Reshaping a minibinder against complement C1q-binding protein

The surface our binder covers is strongly acidic. Long loops rich in aspartate and glutamate run beside several helices, with a few prolines, aliphatic side chains and aromatic rings among the charges. It belongs to the mitochondrial complement component 1 Q subcomponent-binding protein of Chlorocebus aethiops.

Here is the target: CGLLHTEGDKAFVDFLNDEIKEERKIQKHKTLPKMSGGWELELNGTEAKLMRKVAGEKITVTFNINNSIPPTFDGEEEPTQGQKVEEQEPELTSTPNFVVEVIKNDDGKKALVLDCHYPEDEVGQEDEAESDIFSIREVSFQSSGESEWKDTNYTLNTDSLDWALYDHLMDFLADRGVDNTFADELVELSTALEHQEYISFLEDLKSFVKSQ

And here is the starting binder, with 71 residues and three helices: RRRRGRSGLSAAEKKKKKKKKKEKKKKKEERLMQVAKNGTPKARLIAIMLLFAKYLSMQALRALRRLIRKL

Every structure and binding outcome here is computed, with no experiment behind it. Each mutant is compared with the template, our best design so far. I refer to binder residues by position, so a name like F73 always belongs to the target.

We begin with K to R at position 28, M to F at 58 and R to Y at 62. The lysine, in helix 1, hydrogen-bonds to the F73 backbone. In helix 3, the methionine touches P70, L92 and S94, and the arginine pairs with E194 and touches Y198. Once these replacements are made, binding is expected to increase, and this becomes the template. The new arginine adds contact with F73 and D74, the phenylalanine covers I69, P70, S94 and E194, and the tyrosine lies against L92, H195 and Y198, bonding to the H195 backbone. The rings probably fill this less charged patch better, though the three replacements share the credit.

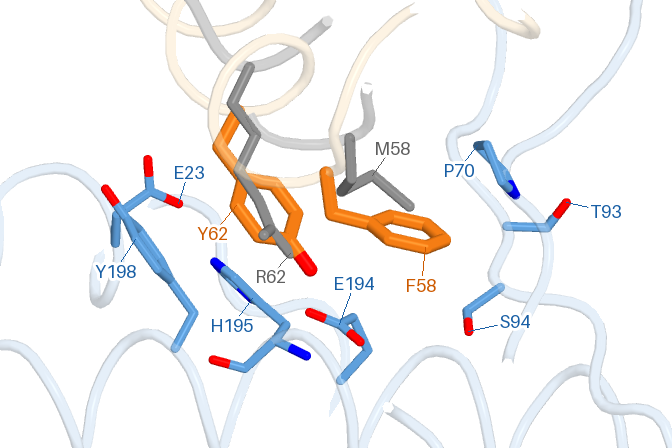
M to F at 58 and R to Y at 62 near P70, H195 and Y198, with old side chains gray, new ones orange and target residues blue. Dashes in these pictures mark polar contacts in a single prediction; the text follows the consensus of the predictions, so the two can differ.

In helix 2, we try L to K at position 50 and K to R at 54. The leucine touches F73 and P90, and the lysine meets T72, D74 and the P71 backbone. The pair enhances predicted affinity and is carried forward. Position 54 retains only its backbone bond, while 50 keeps its neighbors and adds a salt bridge to E76. Lysine plausibly suits this spot by combining a greasy stem with a charged tip.

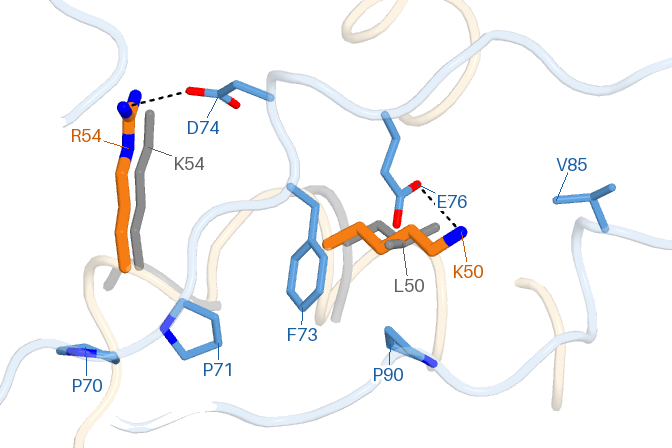
L to K at 50 and K to R at 54, with P71, F73, E76 and P90.

Next come S to N at position 7, K to R at 21 and R to Q at 65. Only the last has steady partners: E23, I26, E89, L92 and H195. Modelled binding is on par with the template, which stays. The glutamine keeps just I26 and E89, while arginine at 21 pairs with E122 and D127, so gains and losses may cancel.

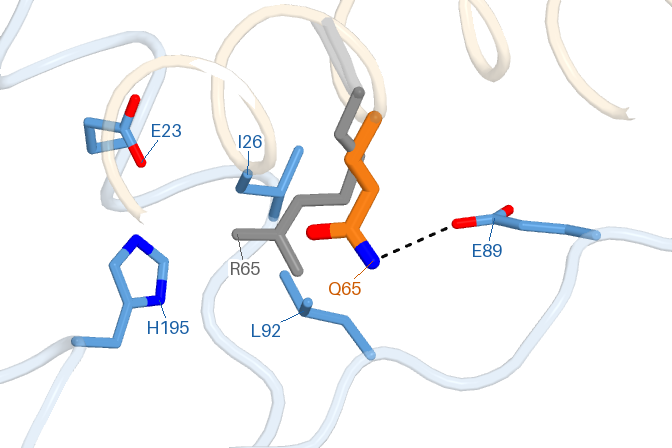
R to Q at 65, near E23, I26 and E89.

Now take V to I at position 35, K to R at 50 and Y to R at 62, whose partners include E86, E76 and H195 respectively. The predicted grip loosens. The first two keep their contacts, but the binder shifts and 62 trades L92 and H195 for E194, making the lost ring the likely cause.

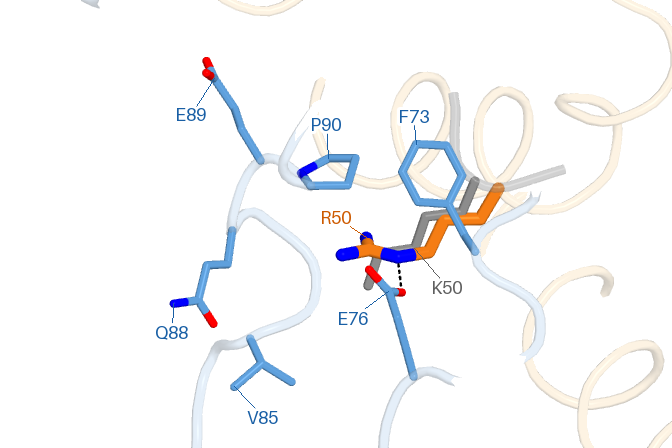
K to R at 50, near F73, E76 and P90.

Another mutant has R to E at position 2, R to P at 3 and R to L at 65. The two tail arginines lie near D167, and the third binds E23 and H195, among others. This one is worth a look, because it severely impairs computed binding. The leucine touches only E89 and L92, and the tail loses positive charge. Either could hurt on so acidic a surface.

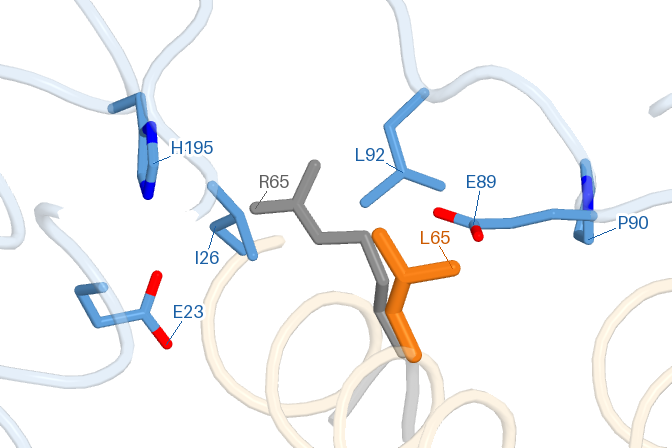
R to L at 65, near E23, E89 and L92.

In the binder's loops, we try S to T at position 10, which has no steady partner, and L to M at 56, which grazes P70. Predicted binding afterwards: unchanged, tentatively. Neither new residue finds anything more to hold, and the template stays.

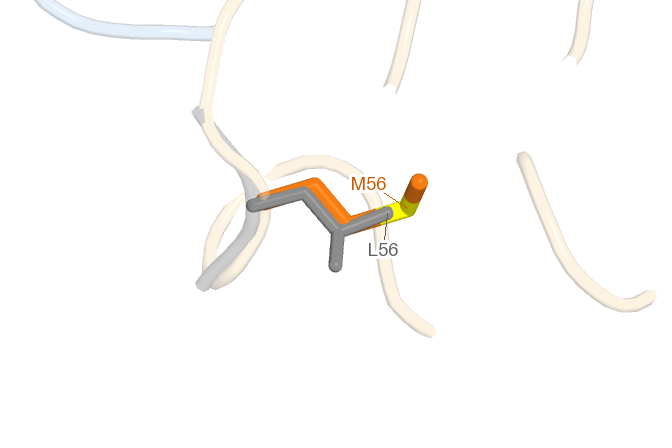
L to M at 56, with no target residue close enough to draw.

Now R to E at position 2 and R to P at 3, near D167, join T to S at 40 and K to Y at 50, which bind E87 and E76 respectively. With all four in place, binding is expected to decrease. The binder shifts, the serine switches to E86, and the tyrosine gains P79 and Q88 but loses E76. Extra packing apparently fails to repay the charge lost here and in the tail.

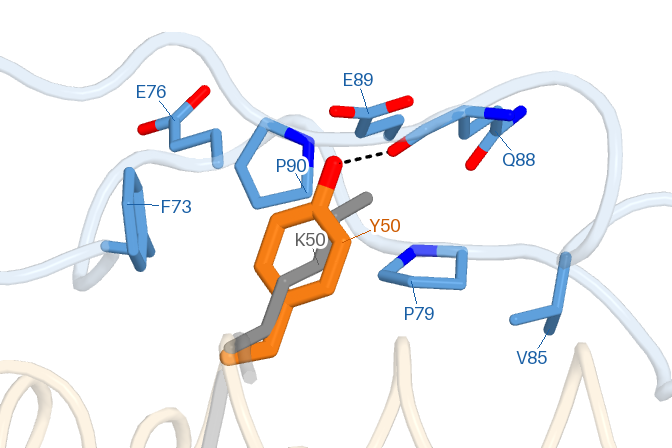
K to Y at 50, near E76, P79 and Q88.

Consider R to Q at position 1, R to P at 3, G to N at 5 and Y to R at 62. The arginines pair with D171 and D167, the glycine is free, and the tyrosine holds L92, H195 and Y198. These replacements reduce predicted affinity. Those two tail positions lose their salt bridges, and 62 turns to E194 as the binder moves. Either loss may contribute.

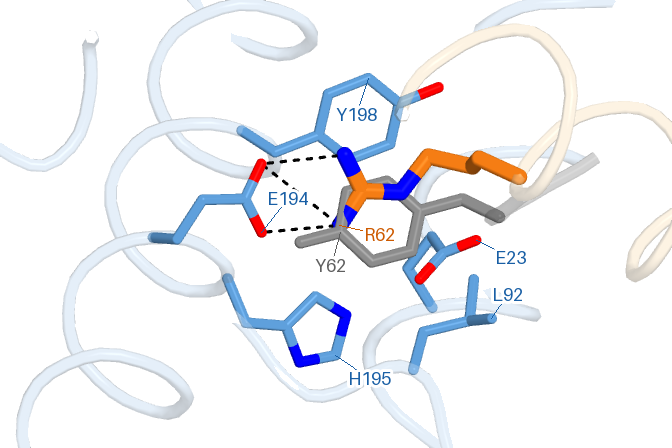
Y to R at 62, near L92, E194 and Y198.

Next are R to K at position 28, I to K at 46 and R to K at 54. Position 28 bridges D74 and E76, 46 touches E87 and P90, and 54 bonds to the P71 backbone. Modelled binding is worse than the template's. In a shifted pose, the lysines touch D74, E86 and T72 respectively, but both bridges and the P71 bond vanish, which may explain the decline.

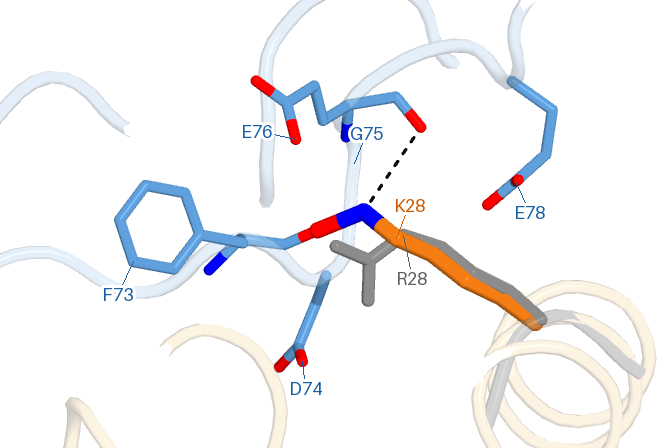
R to K at 28, near F73, D74 and E76.

We then combine R to P at position 3, S to N at 7, Q to P at 59 and R to Q at 65. The arginines pair with D167 and E23, the serine is free, and the glutamine touches Y198. The predicted grip tightens slightly, and this becomes the template. Positions 3 and 7 hold nothing steadily, 59 keeps Y198, and 65 touches I26 and hydrogen-bonds to E89. These contacts don't explain the gain, although proline may steady the start of helix 3.

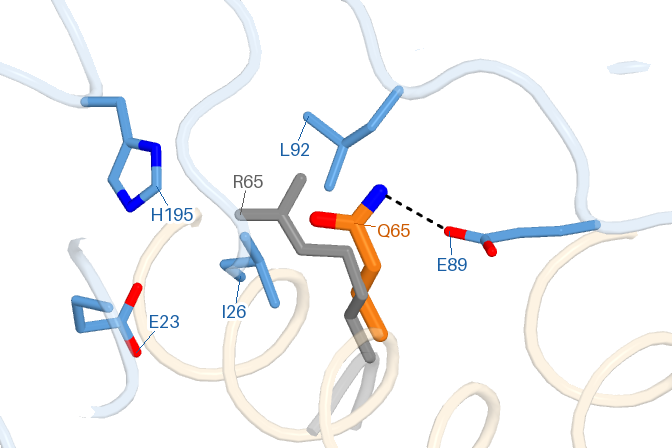
R to Q at 65, beside I26, E89 and H195.

Now come N to S at position 7, which is free, R to K at 28, which bridges D74 and E76, and Y to R at 62, which bonds to the H195 backbone. This mutant deserves a look because it greatly impairs predicted binding. The binder shifts, and the lysine pairs with E77 instead. Arginine at 62 still reaches L92, H195 and Y198, suggesting that touching them is no substitute for a ring's fit.

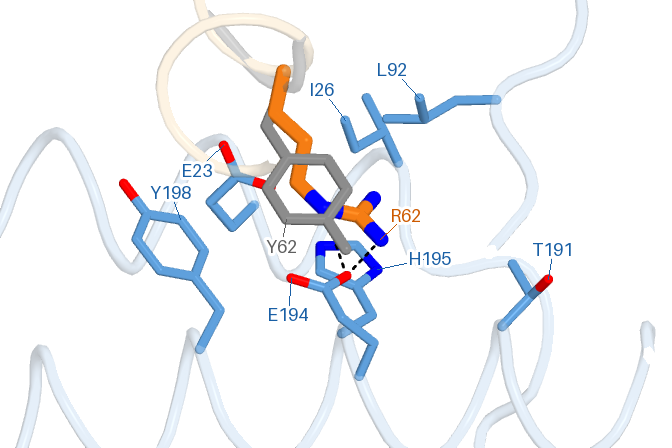
Y to R at 62, near E23, L92, H195 and Y198.

Suppose N to S at position 7 and Y to R at 62 come instead with P to Q at 59, which, like the tyrosine, rests on Y198. Predicted binding afterwards: tentatively, much reduced. The binder moves, the serine reaches E130, the glutamine leaves Y198, and the arginine gives up L92 and H195. Poorer seating of helix 3 is the likely reason.

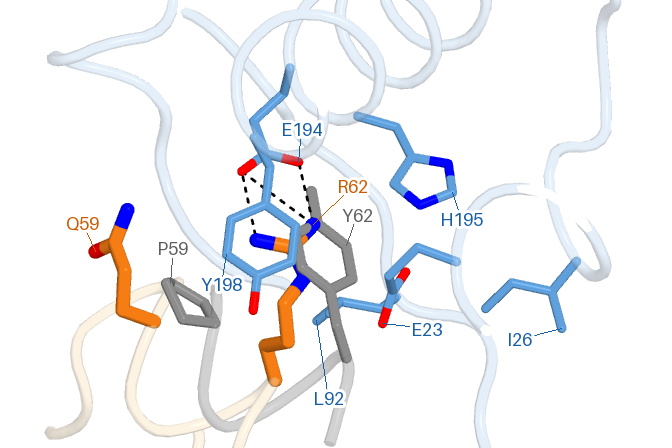
Y to R at 62 and P to Q at 59, near E194 and Y198.

Take K to I at position 17, K to H at 21, K to E at 27 and R to V at 54. Positions 17 and 54 pair with E130 and D74, while 21 brushes E122 and V123, and 27 brushes E78. Once these are replaced, binding is expected to fall. The histidine bonds to E126 and the valine touches T72, but both salt bridges go. Shedding so much positive charge is probably costly.

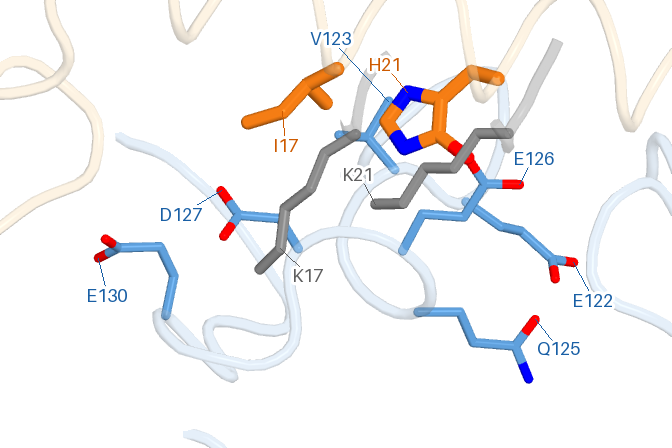
K to H at 21 and K to I at 17, near V123, E126 and E130.

We turn to K to N at position 25 and R to Y at 69, which pair with D74 and E89. These replacements sharply reduce computed affinity. The asparagine still touches D74 and bonds to the G75 backbone, and the tyrosine keeps only I26. Neutral side chains cannot form the two salt bridges, which likely matters.

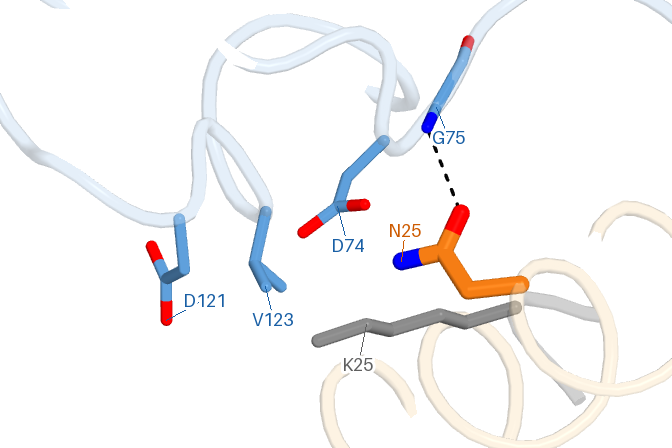
K to N at 25, near D74 and G75.

Next we have K to I at position 27, Y to N at 62, R to H at 66 and R to A at 69. The lysine grazes E78, the tyrosine holds its usual patch, and the arginines pair with E19, E23 and E89. Predicted binding is far worse than the template's. The binder cannot be placed reliably, so I can only suspect that helix 3 loses too many anchors.

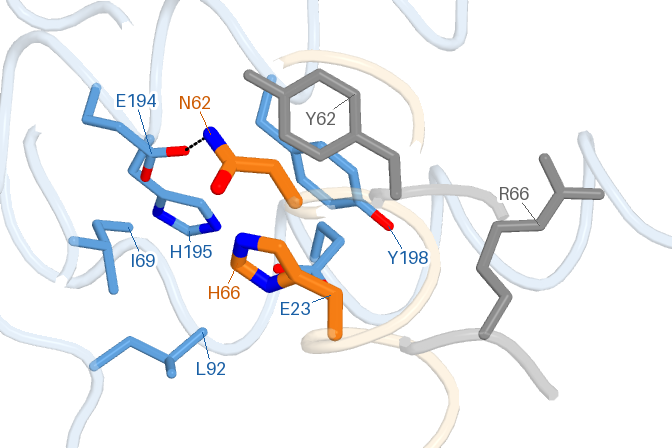
R to H at 66 and Y to N at 62 near E23 and H195, with the old binder laid onto the new pose.

Consider R to Q at position 1, N to L at 7, K to R at 21 and V to I at 35. Position 1 pairs with D171, 7 is free, 21 brushes E122 and V123, and 35 touches E86. The modelled grip neither tightens nor loosens, so the template stays. The leucine finds W163 and the new arginine bridges E122, perhaps offsetting the lost D171 bridge.

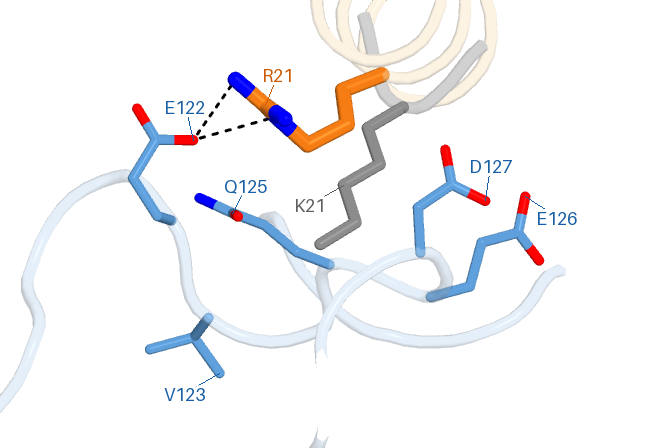
K to R at 21, near E122 and Q125.

We also try N to G at position 7, which is free, and T to S at 40, which bonds to E87. The pair is worth a look, because it doesn't move predicted binding, and we keep the template. The glycine only skims W163, and serine's hydroxyl presumably does threonine's job, since the E87 bond survives.

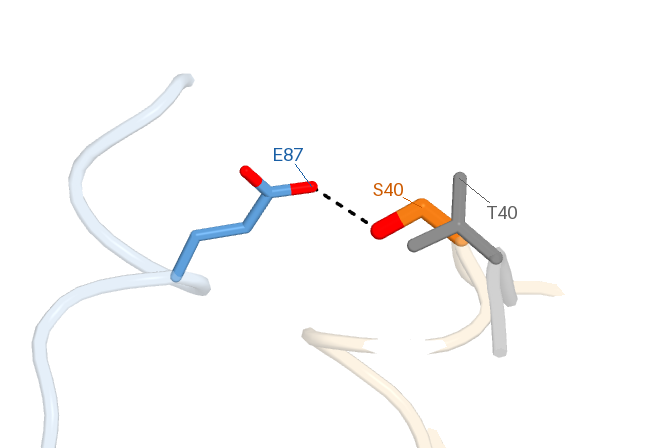
T to S at 40, beside E87.

Now take N to S at position 7, K to F at 50 and Q to R at 65. The asparagine is free, the lysine holds F73, E76 and P90, and the glutamine meets I26 and E89. Predicted binding afterwards: reduced, tentatively. The arginine gains E23 and L92 but drops E89. The phenylalanine keeps F73 and P90 without the E76 bridge, a plausible cost.

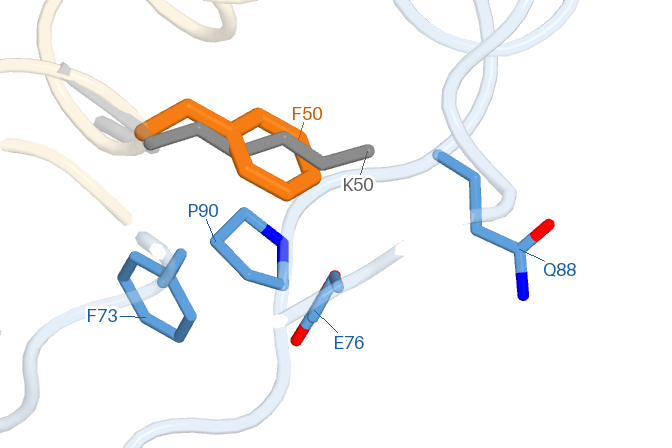
K to F at 50, near F73, E76 and P90.

Then come K to Y at position 17 and R to Y at 69, which pair with E130 and E89. With both in place, binding is expected to drop steeply. Tyrosine at 17 lies along E122 through Q125, while tyrosine at 69 keeps only I26. The new packing apparently cannot make up for two lost salt bridges.

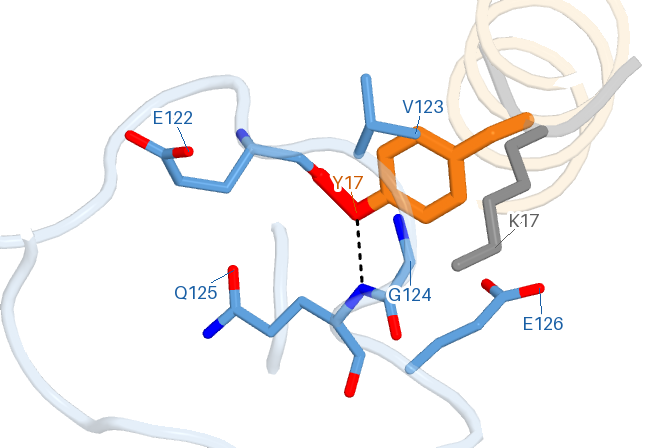
K to Y at 17 near E122, V123 and Q125, with the old binder laid onto the new pose.

Our best design therefore carries P at position 3, N at 7, R at 28, K at 50, R at 54, F at 58, P at 59, Y at 62 and Q at 65. It is predicted to bind far better than the start, with moderate confidence in the interface.

Here is its sequence: RRPRGRNGLSAAEKKKKKKKKKEKKKKREERLMQVAKNGTPKARLIAIMKLFARYLSFPALYALQRLIRKL

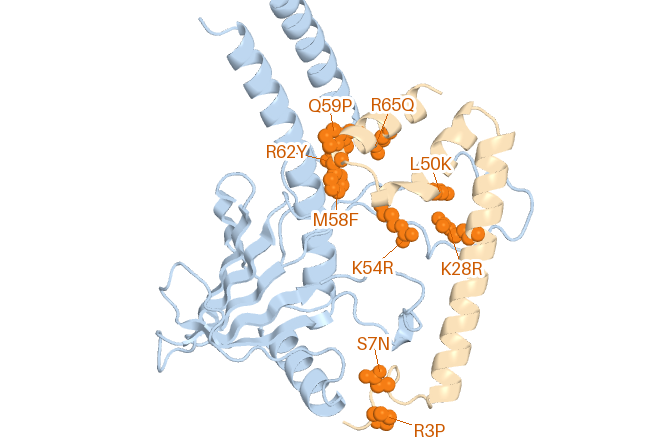
The final complex, with the target pale blue, the binder pale orange and side chains that differ from the start as orange spheres.

So what does this target want? Replacements always come in groups here, so each assignment is an inference. The predictions favor an aromatic center on helix 3, with phenylalanine at 58 against I69 and P70 and, best supported, tyrosine at 62 against L92, H195 and Y198. Around it they favor long, positive side chains: lysine at 25 for D74, arginine at 28 for D74 and E76, lysine at 50 for E76, and arginines at 66 and 69 for E19, E23 and E89.

They accept glutamine or arginine at 65, serine or threonine at 40, and variety at 7. They argue against giving up the ring at 62, putting aromatics in place of the charges at 50 or 69, and stripping positive charge from the face of helix 1 that meets the acidic loops.